# Mutating a nanobody against a TonB-dependent receptor

The target is a TonB-dependent receptor from Bacteroidota, possibly just one domain of it: MKRILFSMALIFFVFTGFTKNENEKSDVAADNKLAVVDLSGIITDEKTGELLVGVEVCLKGTEQKTYTDFDGRFSFKNVKKGNYDIVSSYISYEKQLVKNVQADQTKNQLEIKLQASN

The starting binder is a nanobody: QVQLVESGGGLVQAGGSLRLSCAASGYNSNFYEMGWFRQAPGKEREGVAAMDSSERVTLYADSVKGRFTISRDKGKNTVYLQMDSLKPEDTATYYCAADREWRGLSDFEQWGQGTQVTVSS

Predicted structure:
Amino acid sequence: MKRILFSMALIFFVFTGFTKNENEKSDVAADNKLAVVDLSGIITDEKTGELLVGVEVCLKGTEQKTYTDFDGRFSFKNVKKGNYDIVSSYISYEKQLVKNVQADQTKNQLEIKLQASN
Amino acid sequence: QVQLVESGGGLVQAGGSLRLSCAASGYNSNFYEMGWFRQAPGKEREGVAAMDSSERVTLYADSVKGRFTISRDKGKNTVYLQMDSLKPEDTATYYCAADREWRGLSDFEQWGQGTQVTVSS
Repeated sequence: MKRILFSMALIFFVFTGFTKNENEKSDVAADNKLAVVDLSGIITDEKTGELLVGVEVCLKGTEQKTYTDFDGRFSFKNVKKGNYDIVSSYISYEKQLVKNVQADQTKNQLEIKLQASN
Repeated sequence: QVQLVESGGGLVQAGGSLRLSCAASGYNSNFYEMGWFRQAPGKEREGVAAMDSSERVTLYADSVKGRFTISRDKGKNTVYLQMDSLKPEDTATYYCAADREWRGLSDFEQWGQGTQVTVSS
């Protein structure tokens, strides 16, 4: 009667040894996520160039939302560094998705044009 | 095989204007994002401006906001950079870049050869 004993114990101890490398990677990732920046832009009508006031702007992957001011500007404060999708919503306009917006220290300025619904 | 070809660089006096253009050609040259980067001697390459294929989403480096305008030719894989109120600090090699995804002003998959812009004081 053959009993096949798999050396499964060796496999799990080998994988435990790799946690040290993950700690180094985790430390770098934690530093990036702890750094916060502001993310801002301006929203206008695609056809007229008119500044759009009161546009709802959602930072996906967070619970943050804001609205454009009287200058058509929006800003998110204290955003953890990373990539985010942004959705702009306004009555009588098509929603505008902006994918992979980088929140970093380069202070890049986002300009979004909304297309009116017919 | 995709090819990006820049044109419109040159020598201009401070306060002047230039218009760069970049045409994408070849198989699978229908890009979602096109943009402009620049590199001055002894400096790292930096993003300047980018635009999506719908022409509704634009990103500018803070240093060029209000002076530079990116645009695209709808139906042609061509991107432009109108550079107004040029400063000596704008002197650099300008690169066209394109990607099938939105990268903002980060790493792109396709790059042109560059065109020189020199702004004299």

The site combines the target's strand residues Q96, V98, Q102 and Q109 through K113 with its loop residues E46, K99, N100, K107, N108 and Q115. The nanobody meets it with CDR2, the adjoining framework and CDR3. Numbering is sequential along each chain and follows no antibody scheme.

Every structure and outcome here comes from computation, not measurement. All mutations are in the binder, and each design is built on and compared with the best so far, called the reference.

## L59I and L105S

Problem: What happens when CDR2's L59 becomes its isomer isoleucine and CDR3's L105 becomes serine?

Solution: The design is far less likely to bind, by the model. L59 lies against the target's N108, Q109 and L110, while L105 only grazes N108. After the mutations, the nanobody cannot be placed reliably. Isoleucine branches closer to the backbone and may fit poorly, but the two effects cannot be separated.

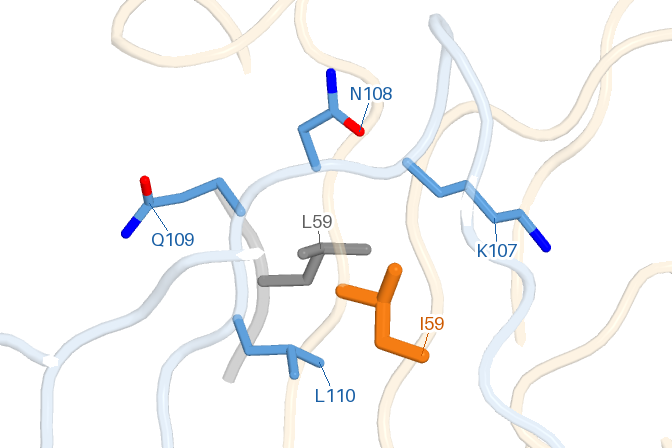
L59I beside the target's K107, N108, Q109 and L110, with the old side chain gray, the new one orange and target residues blue. The close-ups each come from a single predicted structure, whose polar contacts are dashed; some don't hold up in repeat predictions, and the text doesn't count them.

## L59E

Problem: How does a negative charge fare at position 59?

Solution: The predicted effect is strongly negative, with no dependable pose. Leucine offers a nonpolar surface to the target's N108 through L110. Glutamate probably pays to shed water there without gaining a charged partner.

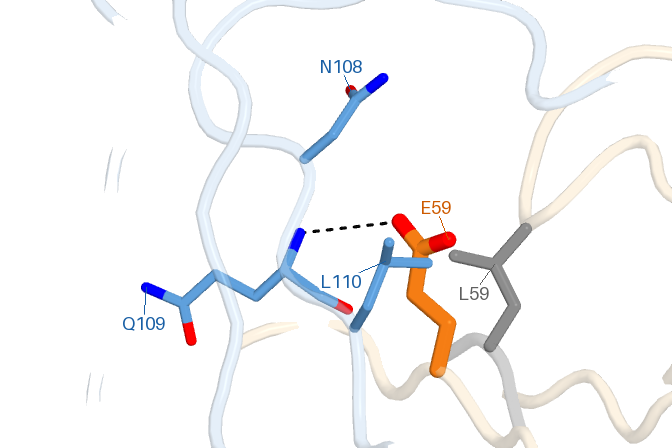
L59E with the target's N108, Q109 and L110.

## S106K

Problem: What does a long, positive lysine do in place of this CDR3 serine?

Solution: S106K is predicted to improve binding and is carried into the reference. Serine scarcely reaches the target's Q102, whereas lysine rests against it. The extra length may be what helps.

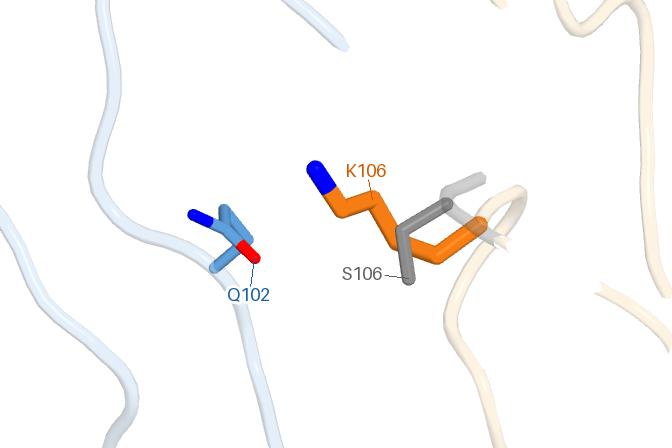
S106K with the target's Q102.

## R56D

Problem: What follows from reversing the charge at CDR2 position 56?

Solution: Binding is predicted to be greatly impaired, and the placement becomes uncertain. R56 forms a salt bridge with the target's E46, a hydrogen bond to Q115 and a backbone hydrogen bond with K113, while lying against all three. Aspartate is much shorter and would be expected to repel E46.

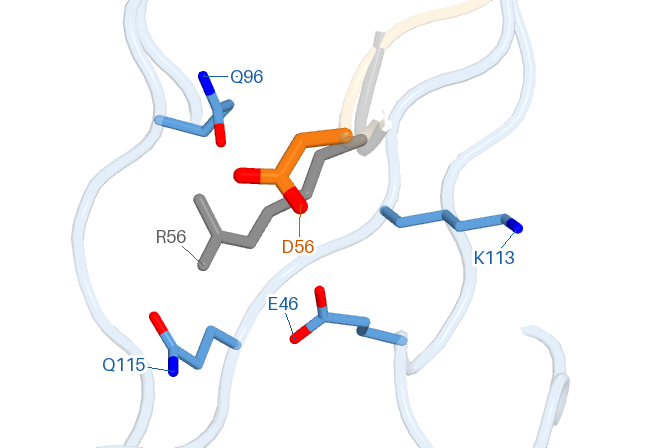
R56D overlaid on the earlier pose, with the target's E46, Q96, K113 and Q115.

## R56Q and T58F

Problem: How does CDR2 respond to a neutral amide at 56 and an aromatic ring at 58?

Solution: By the model, binding becomes much less likely, and no convincing complex emerges. Glutamine can make hydrogen bonds but cannot replace the salt bridge to the target's E46. T58 pairs with the target's E111 through the backbone, and a bulky ring might disturb that. Either mutation could be responsible.

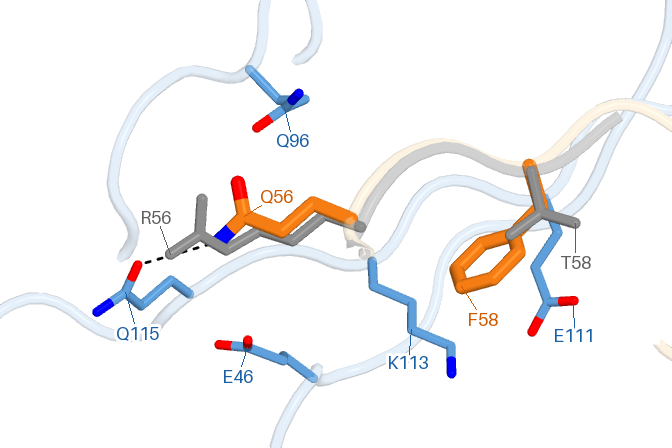
R56Q and T58F with the target's E46, Q96, E111, K113 and Q115.

## L59R and K106Q

Problem: What if position 59 gains a positive charge while 106 loses one?

Solution: The predicted effect is heavily negative, leaving the pose unresolved. In the reference, L59 touches the target's N108 and L110, and K106 touches its Q102. Arginine, like glutamate, brings charge to a nonpolar contact, which makes it a plausible but unproven cause.

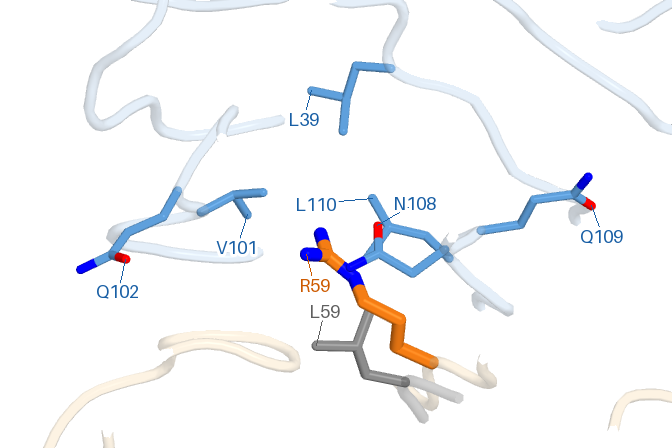
L59R among the target's L39, V101, Q102 and N108 through L110.

## R56F and K106A

Problem: What comes of replacing two basic residues with nonpolar ones?

Solution: This pair is predicted to impair binding severely, and the model finds no trustworthy arrangement. Phenylalanine supplies bulk but cannot form arginine's bonds to the target's E46 and Q115. Alanine is probably too short to reach the target's Q102. Both losses may contribute.

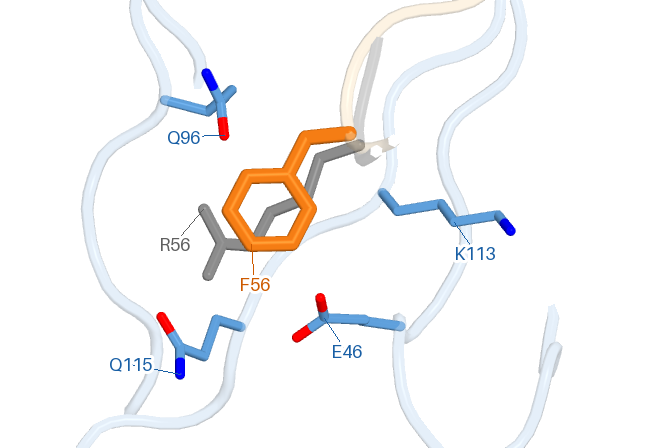
R56F overlaid on the earlier pose, with the target's E46, Q96, K113 and Q115.

## E55I and D107N

Problem: What is the effect of removing one acid from CDR2 and another from CDR3?

Solution: The nanobody is much less likely to bind, by the model, and loses its defined position. The contacts do little to explain this: E55 only brushes the target's K113, and the binder's D107 has no lasting target contact. A change in loop shape or overall charge is possible.

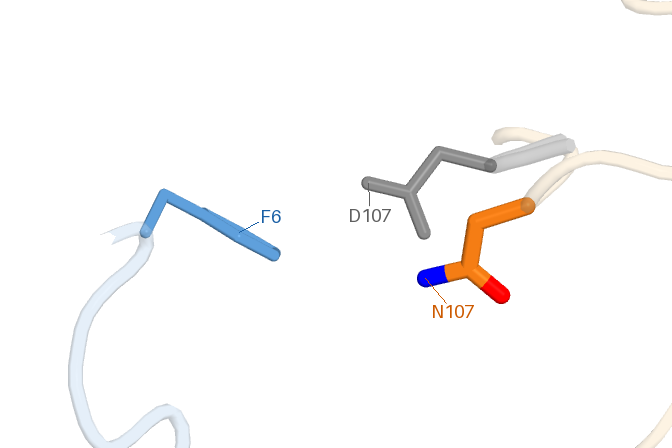
D107N overlaid on the earlier pose, with the target's F6.

## T58K

Problem: How does lysine fare in place of CDR2's T58?

Solution: A large negative effect is predicted, with no reliable pose. T58 makes a backbone hydrogen bond with the target's E111. Lysine might seem a natural partner for that acid, but the target's K113 is also close. Charge repulsion, or the loss of a strand-favoring branched residue, may outweigh any attraction.

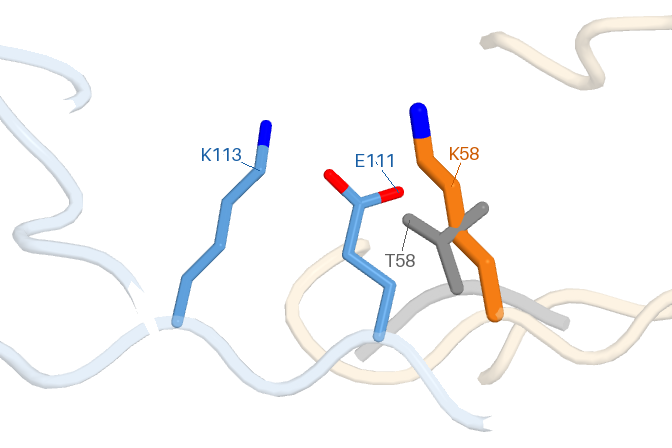
T58K with the target's E111 and K113.

## E55G and T58I

Problem: What happens with glycine at 55 and isoleucine at 58, both in CDR2?

Solution: The design is more likely to bind, by the model, and both mutations join the reference. I58 keeps the backbone bond with the target's E111 and adds contact with E111 and K113, although the binder's Y60 stops leaning on E111. G55, like the glutamate, hardly touches K113.

Isoleucine retains threonine's branching and may suit the carbon stems of those charged side chains. Glycine could also ease the loop's turn, so neither earns sole credit.

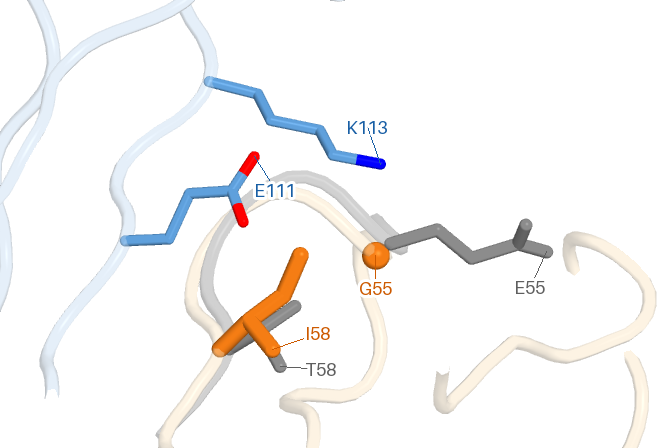
T58I and E55G with the target's E111 and K113.

## G55S and W102F

Problem: What do a serine at 55 and a smaller aromatic at CDR3 position 102 bring?

Solution: The pair is predicted to impair binding. F102 keeps tryptophan's backbone hydrogen bond to the target's N100 and adds contact with V98 and K99, while S55 stays marginal to K113. However, the binder's R103 loses its backbone hydrogen bond to the target's Q102. That loss, or reduced flexibility at 55, may outweigh the added packing.

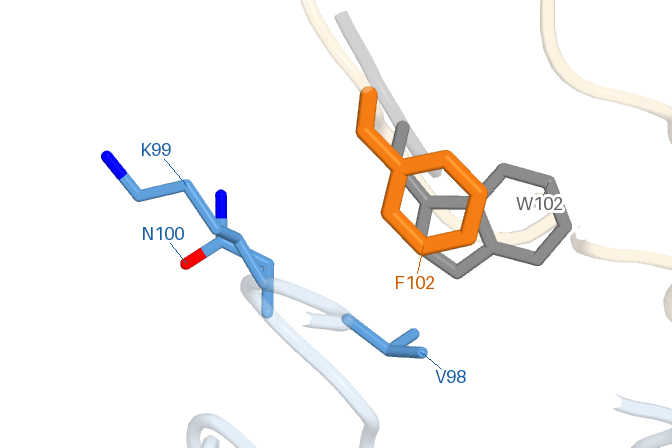
W102F with the target's V98, K99 and N100.

## V57L and G104S

Problem: What if CDR2's V57 and CDR3's G104 each grow a little?

Solution: The predicted effect is sharply negative, and the docking becomes unreliable. V57 sits against the target's V98, where leucine may be too large. G104 skims the target's Q102 and N108, and serine could restrict the loop's shape. Neither explanation is tested alone.

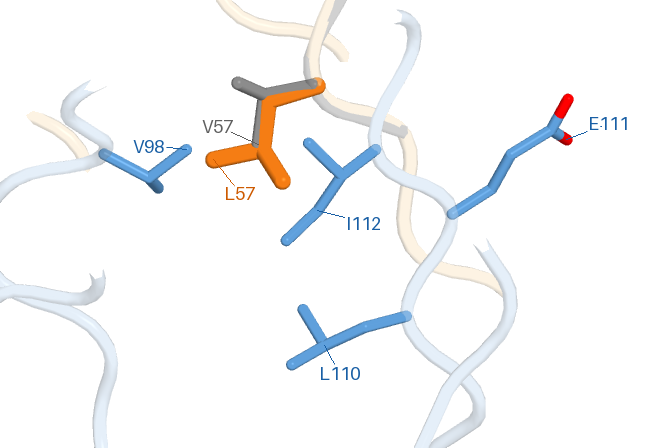
V57L with the target's V98, L110, E111 and I112.

## R56Y and K106S

Problem: How does tyrosine at 56 fare alongside a return to serine at 106?

Solution: Binding is far less likely, by the model, with no settled pose. Tyrosine cannot reproduce R56's salt bridge to the target's E46. In this reference, K106 forms a salt bridge with the target's D104 and a hydrogen bond to its T106, both probably beyond serine's reach. Since the starting design docks with S106, suspicion falls mainly on R56Y.

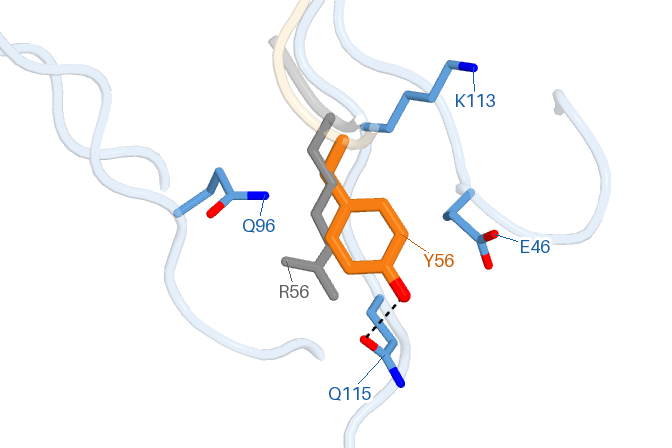
R56Y with the target's E46, Q96, K113 and Q115.

## N30D and E33D

Problem: What do two aspartates in CDR1 do?

Solution: The predicted effect is positive, and both enter the reference. Neither position contacts the target steadily, before or after, so contacts do not explain the gain. N30D adds a negative charge and E33D shortens an acidic side chain, either of which might act indirectly.

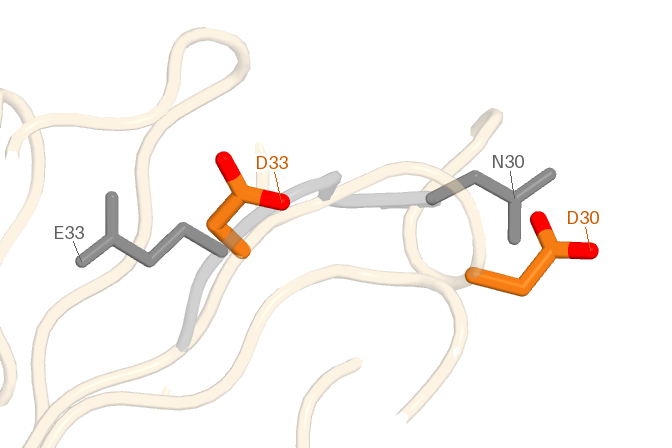
N30D and E33D, with the old binder overlaid on the new pose and no target residue near enough to draw.

## L59V and L105A

Problem: What happens when two leucines shrink but stay nonpolar?

Solution: These mutations are predicted to impair binding greatly, and the pose is no longer credible. L59 covers the target's N108 through L110, and L105 now also rests on N108. Shorter side chains probably leave gaps, suggesting that nonpolar character alone is insufficient at one or both positions.

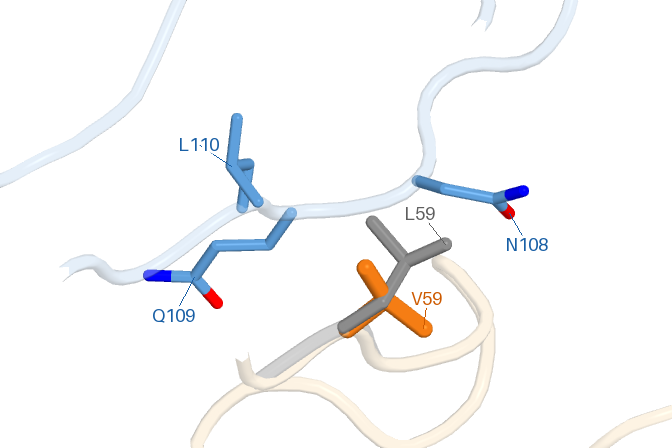
L59V overlaid on the earlier pose, with the target's N108, Q109 and L110.

## L59S and W102Q

Problem: How do polar residues fare in place of this leucine and tryptophan?

Solution: The model makes binding far less likely and cannot settle on a placement. Serine offers little to replace L59's contact with the target's N108 through L110. W102 only lightly touches the target's K99 and N100 in this reference, so L59S is the likelier cause, though tryptophan may also support its own loop.

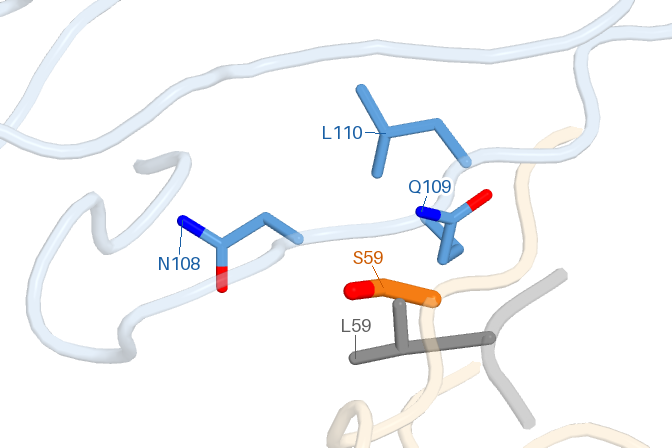
L59S with the target's N108, Q109 and L110.

## K106Q

Problem: What does glutamine at 106 do by itself?

Solution: Predicted binding is essentially unchanged, and the reference keeps lysine. Contact with the target's Q102 becomes faint, and the binder's R103 loses its backbone hydrogen bond to that residue. Neither these contacts nor the charge at 106 appears essential here. This also points toward L59R as the trouble in the earlier pairing, although the background differs.

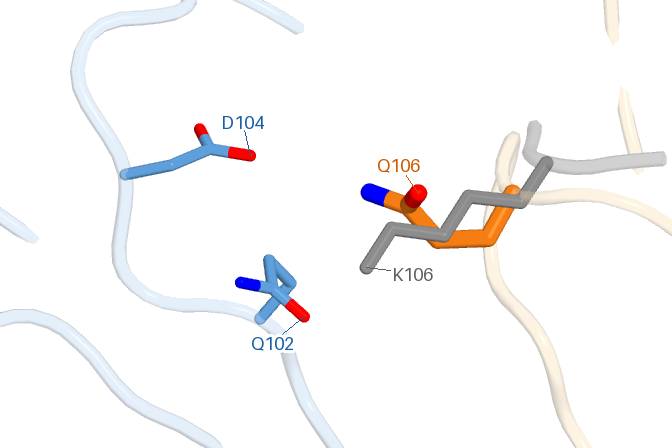
K106Q with the target's Q102 and D104.

## D52S and I58T

Problem: What follows when CDR2's D52 becomes serine and 58 returns to threonine?

Solution: The effect on binding is predicted to be very negative, with no secure pose. I58 bonds to the backbone of the target's E111 and lies against that residue, while D52 has no steady target contact. Threonine supports docking in earlier references, so lost packing seems an incomplete explanation. D52 may help shape CDR2, but it is not tested alone.

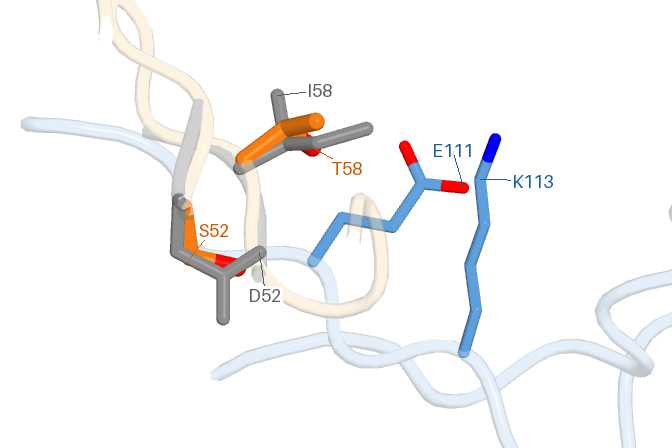
I58T and D52S overlaid on the earlier pose, with the target's E111 and K113.

## R56N and R103S

Problem: What if an arginine in CDR2 and another in CDR3 become small and polar?

Solution: The design is much less likely to bind, by the model, although it still has a pose. N56 keeps the backbone bond and contact with the target's K113, but loses the salt bridge to E46 and the hydrogen bond R56 makes to Q96 in this reference. S103 only grazes the target's N100 and Q102, giving up the backbone bond to Q102. Backbone pairing at 56 apparently cannot offset these combined losses.

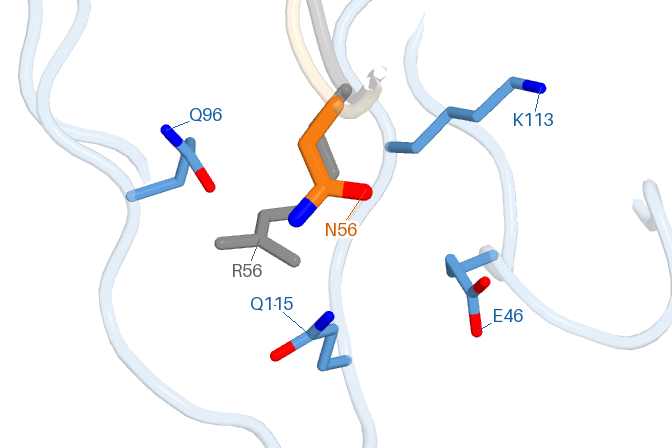
R56N with the target's E46, Q96, K113 and Q115.

## What this target wants

The best design carries N30D, E33D, E55G, T58I and S106K: QVQLVESGGGLVQAGGSLRLSCAASGYNSDFYDMGWFRQAPGKEREGVAAMDSSGRVILYADSVKGRFTISRDKGKNTVYLQMDSLKPEDTATYYCAADREWRGLKDFEQWGQGTQVTVSS

It is far more likely to bind than the starting nanobody, by the model, and its interface is predicted with confidence.

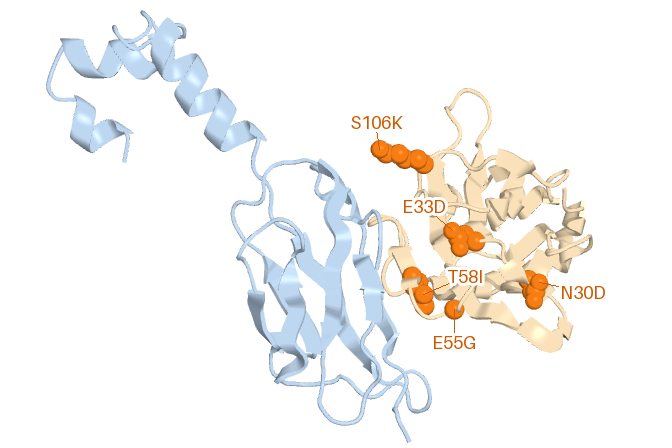
The whole final complex, with the target pale blue, the binder pale orange and side chains that differ from the start as orange spheres.

The predictions favor a strand-like pairing in which the binder's R56, I58 and Y60 make backbone hydrogen bonds with the target's K113, E111 and Q109. Along this stretch, they favor arginine at 56 for its reach and charge toward the target's E46, valine at 57 against V98, an uncharged branched residue at 58, and leucine at 59 against N108 through L110. The framework's D62 adds contact with the target's K107.

CDR3 appears to play a supporting role, with R103 and K106 meeting the target's Q102 and L105 meeting N108. Lysine and glutamine do about equally well at 106. Glycine at 55 and the CDR1 aspartates are favored only as parts of paired mutations.

The predictions argue against lysine at 58 and against replacing R56 or L59. Every design that replaces either fares far worse, though only R56D and L59E are tested alone. They also suggest caution with the binder's D52 and D107, which lack steady target contacts yet are changed in pairs predicted to impair binding severely.